Substitutions in a minibinder against Allophycocyanin-B

The starting design is a helical minibinder of 64 residues, set against a largely helical face of bacterial Allophycocyanin-B. All structures and binding outcomes here are computed, not measured.

Target sequence: MSIIIKSIVNADREARYLNAGELRAIQEFYENGVSRLNFAVTLTENEKTIVEKASLKFWERCPNTPSNSGNRMYRNSCLRDQSWYIRLITYALVVGDVEPLAEIGTIGVKEMYDSLEIPLPNLVEAIRCLKEVSLDLFTLEDAAEVAPYFDYLIQSLMP

Starting binder: QGAYNPSFPIHKIVNAYRYEGLSKEEARKRASEVADEMYKDESPKIRRRAKKVFLRSFEQILNQ

Predicted complex (target, then binder):
Amino acid sequence: MSIIIKSIVNADREARYLNAGELRAIQEFYENGVSRLNFAVTLTENEKTIVEKASLKFWERCPNTPSNSGNRMYRNSCLRDQSWYIRLITYALVVGDVEPLAEIGTIGVKEMYDSLEIPLPNLVEAIRCLKEVSLDLFTLEDAAEVAPYFDYLIQSLMP
Amino acid sequence: QGAYNPSFPIHKIVNAYRYEGLSKEEARKRASEVADEMYKDESPKIRRRAKKVFLRSFEQILNQ
């Protein structure tokens, strides 16, 4: 739930208007929204390069993972899922909240990977590689604002 | 590896129900067909297990 909706819900519970502190926080959220949109555009425009570099880094770290076994189906499924995680991160940046990641990105994932006998720690490492390559596109200051969205996914999928 | 994430195809079907006029009955049929296609190259045991997880997750999202 965004800071905007949370502020409105709290004010309505007390039958009051938004106060000056709440309006200032919402103003900052909007001002930071331009930056978050720019971050989303950067990830979108570089998605192919990010996935290419991240998958190479992932396979170097986890050479025995099924997506590096010579099985084309596992390779293509891995690359497709990495592209999908980047797209989810851009949704969360646009909203300014992890809710798209929680709602769309995690339901049934751990249970499905277990069912397919695909190691969940390898998925987590693939997302870490995705984070590293993605953050290299940003200054240190901007990367600090993008990293929490990747960290949410990593934490949510860890055993 | 991030292979075979079910959440994206599930939401695509649920959105077809919610916003594009697909009936609930047709959404369930499509979910079964999508699961069959997604896991068709797995062993019969893994295919059945994955389909159960897919359809259970689908019903969870459908009924939100």
């Amino acid at each position: 739930m965004s800071i905007i909706i949370k502020s409105i819900v709290n004010a309505d519970r007390e039958a009051r208007y938004l106060n000056a502190g709440e309006l200032r926080a919402i103003q900052e959220f909007y001002e930071n929204g331009v930056s978050r949109l720019n971050f989303a555009v950067t990830l979108t425009e570089n998605e192919k390069t990010i996935v290419e570099k991240a998958s190479l880094k992932f396979w170097e770290r986890c050479p025995n993972t099924p997506s590096n076994s010579g099985n084309r189906m596992y390779r293509n499924s891995c690359l497709r899922d990495q592209s999908w995680y980047i797209r989810l991160i851009t949704y969360a940046l646009v909203v300014g909240d992890v809710e798209p990641l929680a709602e769309i990105g995690t339901i049934g994932v751990k249970e499905m990977y277990d069912s397919l006998e695909i190691p969940l720690p390898n998925l987590v490492e693939a997302i870490r590689c995705l984070k590293e390559v993605s953050l290299d596109l940003f200054t240190l200051e901007d990367a600090a604002e993008v990293a929490p969205y990747f960290d949410y996914l990593i934490q949510s999928l860890m055993p | 590896q991030g292979a075979y994430n079910p959440s994206f195809p599930i939401h695509k079907i649920v959105n077809a129900y919610r916003y594009e006029g697909l009936s609930k009955e047709e959404a369930r049929k499509r979910a079964s067909e999508v699961a069959d296609e997604m896991y068709k190259d797995e062993s019969p045991k893994i295919r059945r297990r994955a389909k159960k997880v897919f359809l259970r997750s689908f019903e969870q999202i459908l009924n939100q």

The binder's first helix lies against target Asp81, Trp84 and Ile104. Its second and third helices cover target Met112 and Leu116, and the third forms salt bridges to Glu111 and Glu117. Each mutant is made from and compared with the reference, the best design so far.

True or false: binder substitutions Ala3 to Ser, Phe8 to Leu, Phe54 to Trp and Ile61 to Phe would cost some predicted binding? Ala3 and Phe54 graze target Asp81 and Met112 respectively, Phe8 rests on Trp84 and Arg87, and Ile61 meets Ile107.

Result: True, predicted binding is lost, and no reliable pose emerges. Altered hydrophobic shapes may fit poorly, but no single substitution can be blamed.

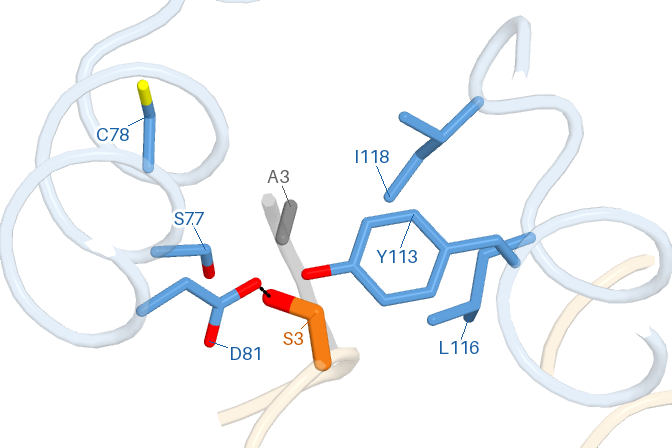
Binder Ala3 to Ser near target Ser77 and Asp81, with the old side chain gray, the new one orange and target residues blue. Each close-up shows one of several predicted models, with close polar atoms joined by dashes; only those that persist from model to model count as bonds in the text.

Are Ala3 to Glu, Asn5 to Asp, Phe8 to Ile and Gln64 to Asn harmful or helpful together? Binder Asn5 hydrogen-bonds to target Asp81 and Tyr85 and, like Phe8, touches Trp84. Ala3 brushes target Asp81, and Gln64 brushes Ile107.

Result: Harmful, by prediction, and the binder's placement is uncertain. New negative charges near target Asp81 may be repelled.

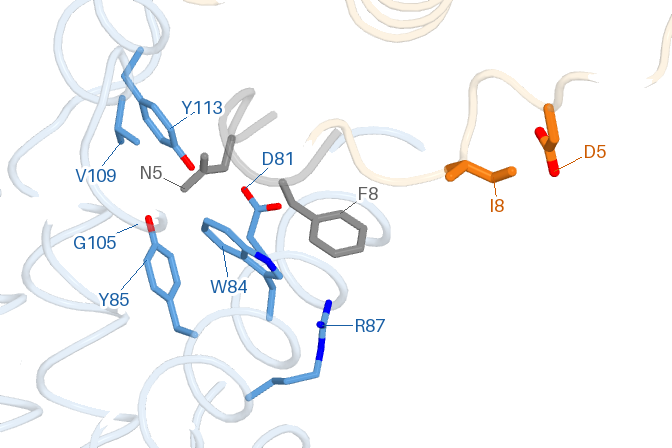
Binder Asn5 to Asp and Phe8 to Ile, overlaid on the reference pose, near target Asp81, Trp84 and Tyr85.

How would you characterise the effect of Gln1 to Phe, Phe8 to Ser and Ile46 to Leu? Binder Gln1 has no steady partner, Phe8 lies against target Trp84 and Arg87, and Ile46 against Leu116.

Result: Neutral: predicted binding is about the same, and the reference stays. Binder Phe1 nestles among target residues including Phe58, Tyr85 and Leu123, while Ser8 keeps Trp84 and Leu46 keeps Leu116. The new packing may offset the missing ring at position 8 and lost backbone hydrogen bonds to target Asp81.

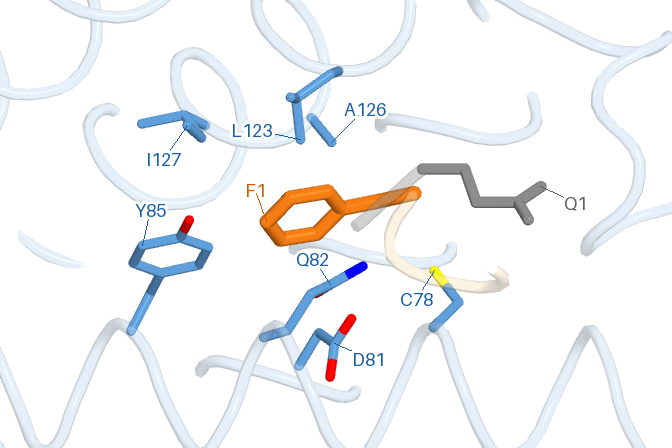
Binder Gln1 to Phe among target Tyr85, Leu123 and Ile127.

What does Ala3 to Pro do to the interaction? This binder alanine, early in the first helix, only skims target Asp81.

Result: Nothing notable; the modelled interaction holds, and the substitution is not kept. Proline lightly touches target Arg80 and Asp81, and is probably tolerated because a helix's first turn does not need its backbone to donate a hydrogen bond.

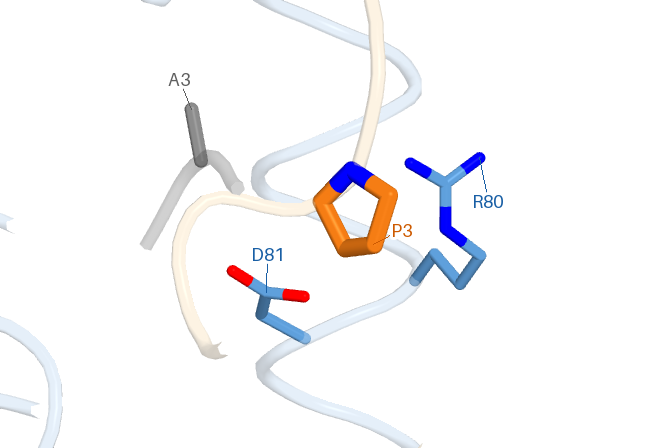
Binder Ala3 to Pro near target Arg80 and Asp81, with the old binder overlaid on the new pose.

How do Ala3 to Phe, Tyr4 to Ile, Ser7 to Met and Ala50 to Val affect predicted affinity? Binder Ala3 grazes target Asp81, Tyr4 contacts Tyr74, Ser77, Leu116 and Ile118, Ser7 hydrogen-bonds to the Ile104 backbone, and Ala50 meets Met112.

Result: Predicted affinity decreases, with no dependable pose. Losing the tyrosine ring or serine hydroxyl could contribute, as could crowding.

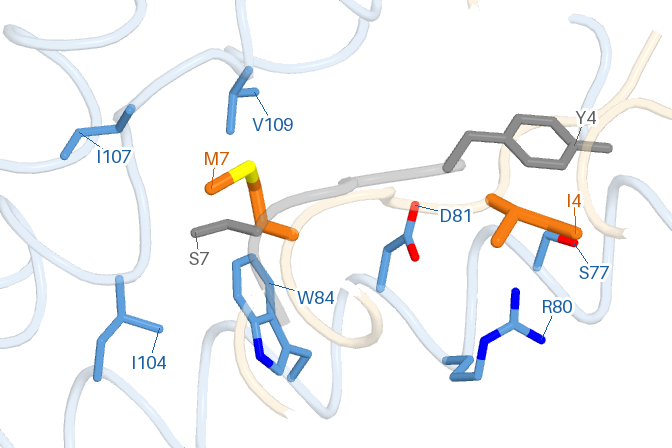
Binder Tyr4 to Ile and Ser7 to Met near target Asp81, Trp84 and Ile104.

True or false: Pro6 to Asp would cost some predicted binding? The binder's proline sits against target Val109 and Met112.

Result: True, predicted binding drops, and the binder finds no convincing position. This nonpolar patch probably cannot compensate a carboxylate for the water it must shed.

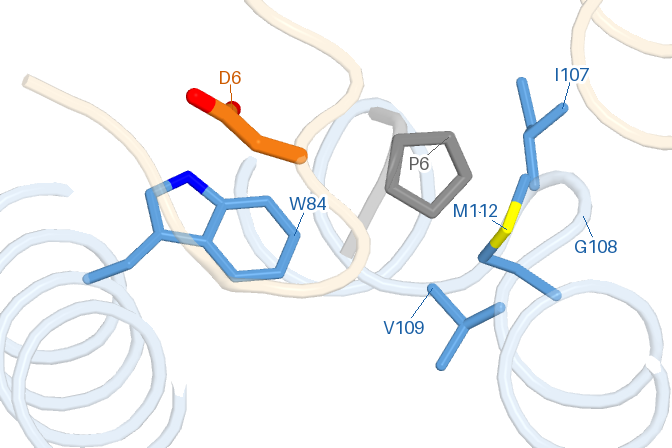
Binder Pro6 to Asp beside target Val109 and Met112.

Is combining Gly2 to Ser, Asn5 to Glu, Phe8 to Leu and Glu42 to Lys harmful or helpful? Binder Gly2 skims target Ser77, Asn5 bonds to Asp81 and Tyr85, Phe8 covers Trp84 and Arg87, and Glu42 touches Leu116.

Result: Harmful in the prediction. Without a trustworthy pose, contacts cannot explain why. The starting design remains the reference.

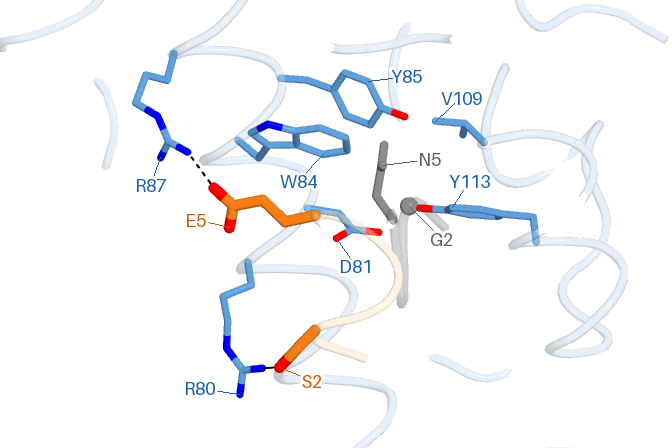
Binder Asn5 to Glu and Gly2 to Ser near target Arg80, Asp81 and Tyr85.

How would you characterise Gly2 to Ser with Met38 to Leu and Arg56 to Glu? Binder Gly2 has slight contact with target Ser77, Met38 has no steady partner, and Arg56 forms a salt bridge with Glu111.

Result: Favourable: predicted binding improves, and this mutant becomes the reference. Binder Ser2 rests against target Asp81 and makes a backbone hydrogen bond to Tyr113, Ser7 gains a hydrogen bond to Trp84, and Phe8 reaches Arg80. Binder Leu38 and Glu56 make no lasting contact, and Tyr4 and Asn5 lose their backbone bonds to target Asp81. The gains may outweigh these losses and the broken salt bridge, though no substitution is isolated.

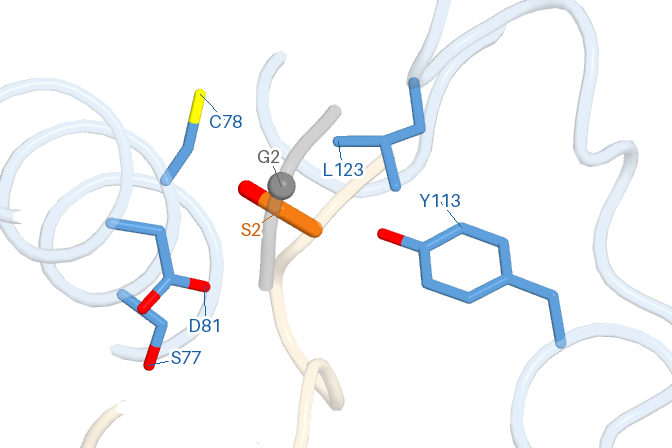
Binder Gly2 to Ser beside target Asp81 and Tyr113.

What does Arg49 to Lys do to the interaction? Binder Arg49 leans on target Ser115, hydrogen-bonds to its backbone and forms a salt bridge with Glu117.

Result: Nothing notable; the predicted interaction holds, and the reference is unchanged. Lysine merely brushes target Ser115, suggesting that the arginine's polar contacts add little.

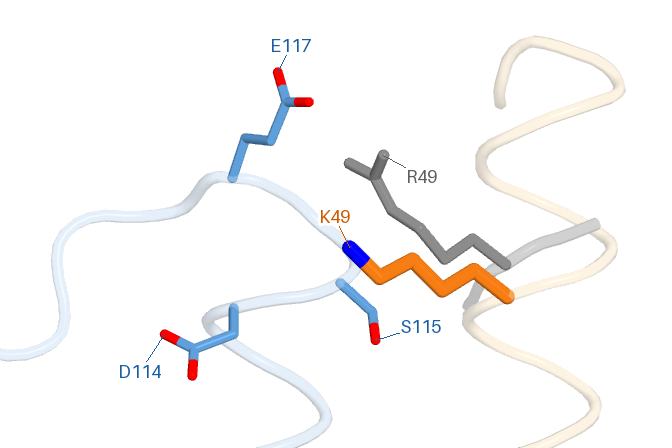
Binder Arg49 to Lys near target Ser115 and Glu117.

How do Ser2 to His, Phe8 to Asp and Tyr39 to Phe affect predicted affinity? Binder Ser2 engages target Asp81 and Tyr113, Phe8 touches Arg80 and Trp84, and Tyr39 covers Met112 and Leu116.

Result: Predicted affinity decreases sharply, leaving the pose unresolved. Histidine may crowd the serine's site, and aspartate may suit target Trp84 poorly.

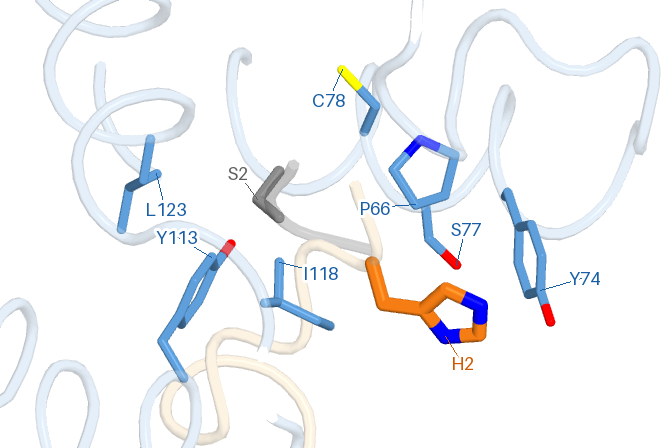
Binder Ser2 to His, overlaid on the reference pose, near target Ser77, Cys78 and Tyr113.

True or false: Gln1 to Asn, Tyr4 to Glu and Ser7 to Leu would cost some predicted binding? Binder Gln1 now contacts target Ser67 and Tyr113, Tyr4 lies against Tyr74, Leu116 and Ile118, and Ser7 hydrogen-bonds to Trp84 and the Ile104 backbone.

Result: True, predicted binding weakens. Binder Asn1 has no stable contact and Glu4 only glancing ones, while Leu7 fits against target Trp84 and the stretch around Ile107. That packing apparently cannot replace the lost ring and hydrogen bonds.

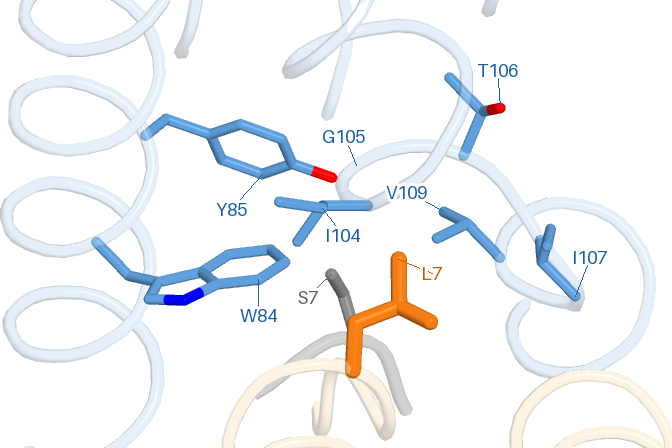
Binder Ser7 to Leu beside target Trp84, Ile104 and Ile107.

Are Gln1 to Asn, Phe8 to Lys, Tyr39 to Phe and Glu56 to Arg harmful or helpful together? Binder Gln1 meets target Ser67 and Tyr113, Phe8 meets Arg80 and Trp84, and Tyr39 meets Met112 and Leu116. Binder Glu56 has no steady partner.

Result: Very harmful, by prediction, with no reliable placement despite the restored arginine. Repulsion between binder Lys8 and target Arg80 is one possible cause.

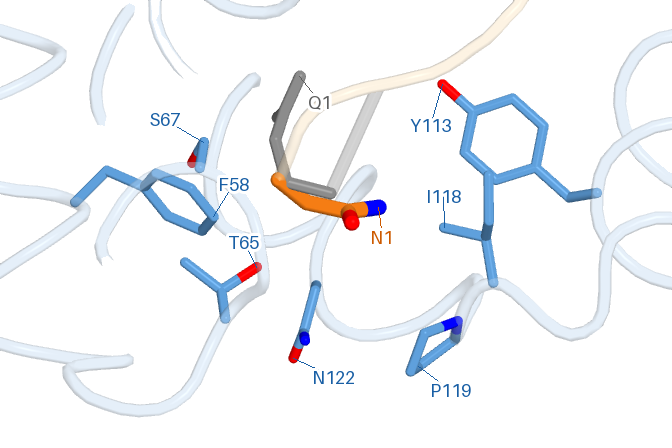
Binder Gln1 to Asn near target Ser67 and Tyr113.

How would you characterise Gln1 to Val, Ser7 to Ile and Phe54 to Ile? Binder Gln1 has a backbone hydrogen bond to target Tyr113, Ser7 bonds to Trp84 and Ile104, and Phe54 rests on Met112.

Result: Strongly unfavourable: predicted binding suffers, and the pose is uncertain. A bulky replacement for Ser7 again accompanies a loss, hinting that its small size or hydroxyl matters.

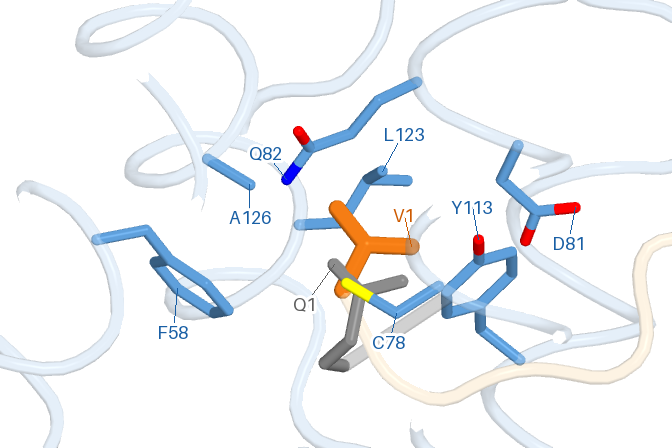
Binder Gln1 to Val near target Phe58, Tyr113 and Leu123.

What does Pro6 to Phe do to the interaction? Binder Pro6 still lies against target Val109 and Met112.

Result: It greatly tightens the predicted interaction, and this mutant becomes the reference. Phenylalanine covers target Gly108 as well as Val109 and Met112. The pose shifts: binder Ala3 gains a backbone hydrogen bond to target Asp81 and Tyr4 reaches Arg80, while Asn5 and Ser7 lose their hydrogen bonds to Tyr85 and Trp84 respectively. A large ring probably buries this nonpolar patch more fully, consistent with the loss predicted for aspartate.

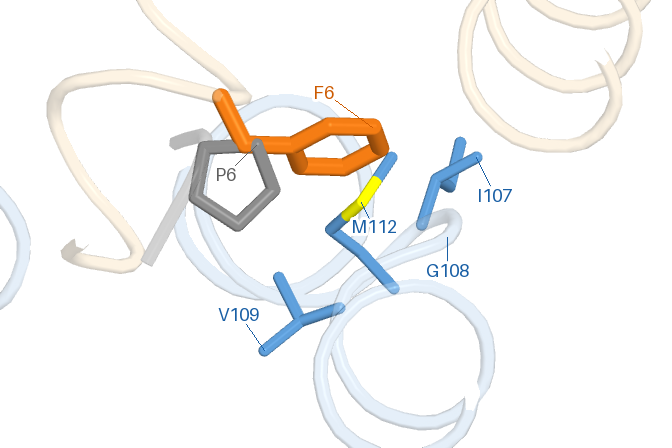
Binder Pro6 to Phe against target Gly108, Val109 and Met112.

How do Asn5 to Glu, Pro9 to Ser, Glu42 to Lys and Arg49 to Lys affect predicted affinity? Binder Asn5 now hydrogen-bonds to target Arg80, Pro9 has no steady contact, Glu42 touches Leu116, and Arg49 engages Ser115 and Glu117.

Result: Predicted affinity increases, and all four substitutions enter the reference. Binder Glu5 forms a salt bridge with target Arg80, Lys42 keeps Leu116, Lys49 keeps only its packing against Ser115, and Ser9 stays unengaged. The new bridge is a plausible but unproven cause. Glu5 and Lys42 appeared in a poorer mutant earlier, so their value may depend on the shifted pose or on accompanying substitutions.

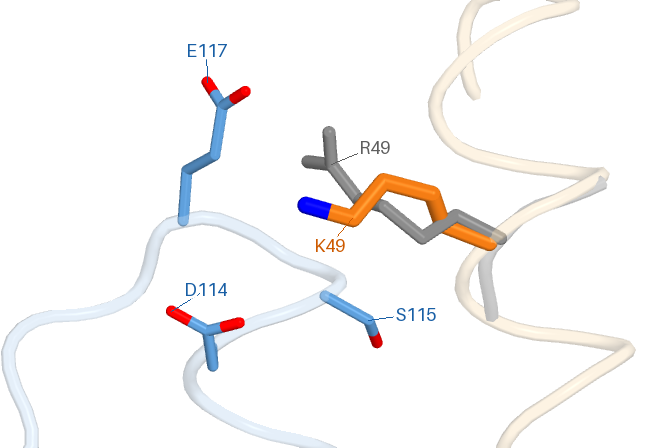
Binder Arg49 to Lys near target Asp114, Ser115 and Glu117.

True or false: Gln1 to Leu, Ala50 to Asn and Val53 to Asp would cost some predicted binding? Binder Gln1 skims target Met112, Leu116 and Ile118, Ala50 sits on Leu116, and Val53 on Glu111 and Met112.

Result: True, and the predicted loss is large. Binder Leu1 meets target Met112 and Asn50 hydrogen-bonds to Ser115, but Asp53 hardly reaches Glu111. Binder Tyr39, Lys42 and Ile46 all lose target Leu116. The polar replacements probably disrupt this hydrophobic cluster, and target Glu111 may repel the aspartate.

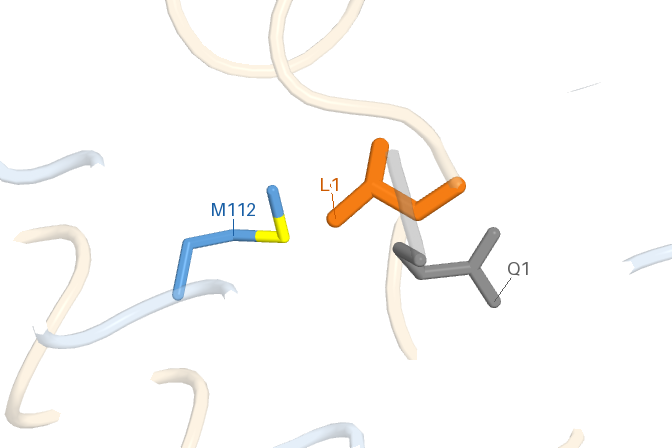
Binder Gln1 to Leu beside target Met112.

Is Gln60 to Met harmful or helpful? This glutamine, in the binder's third helix, rests against target Ile107.

Result: Neither; the prediction is roughly neutral, and the reference stands. Methionine only grazes target Ile107, so its greater hydrophobicity probably goes unused.

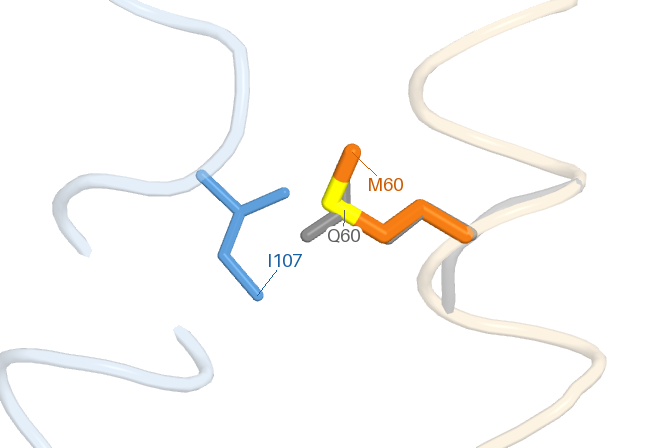
Binder Gln60 to Met beside target Ile107.

The best design overall carries Gly2 to Ser, Asn5 to Glu, Pro6 to Phe, Pro9 to Ser, Met38 to Leu, Glu42 to Lys, Arg49 to Lys and Arg56 to Glu. It is predicted to bind far better than the start, with a confidently modelled interface.

Final binder: QSAYEFSFSIHKIVNAYRYEGLSKEEARKRASEVADELYKDKSPKIRRKAKKVFLESFEQILNQ

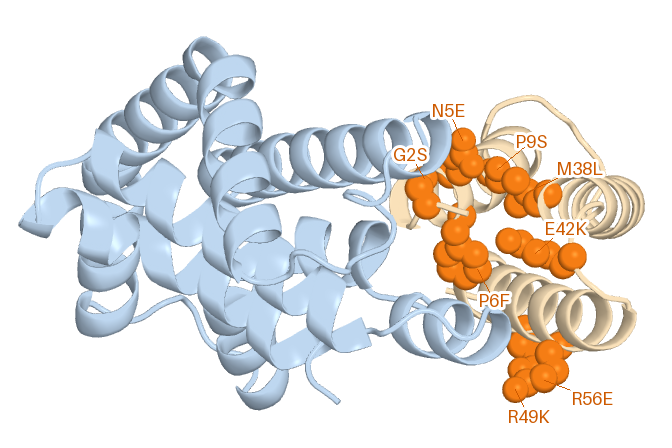
The whole final complex, with the target pale blue, the binder pale orange and side chains that differ from the start as orange spheres.

The predictions favour, most clearly, a large nonpolar ring at binder position 6, over target Gly108, Val109 and Met112. Around it, the favoured design has Ser2 hydrogen-bonded to target Asp81, aromatic Tyr4 against Arg80 and Trp84, and acidic Glu5 paired with Arg80. Binder Ser7 and His11 hydrogen-bond to the target backbone at Ile104 and Glu103. A second patch needs nonpolar packing, with binder Tyr39, Ile46 and Ala50 on target Leu116, Val53 on Met112 and Ile61 on Ile107. Salt bridges to target Glu111 and Glu117 appear dispensable.

The predictions disfavour aspartate at binder position 6. With less certainty, since these substitutions came in groups, they also argue against bulk at position 7, charge at position 8, removing the ring at position 4, and polar side chains at positions 50 and 53.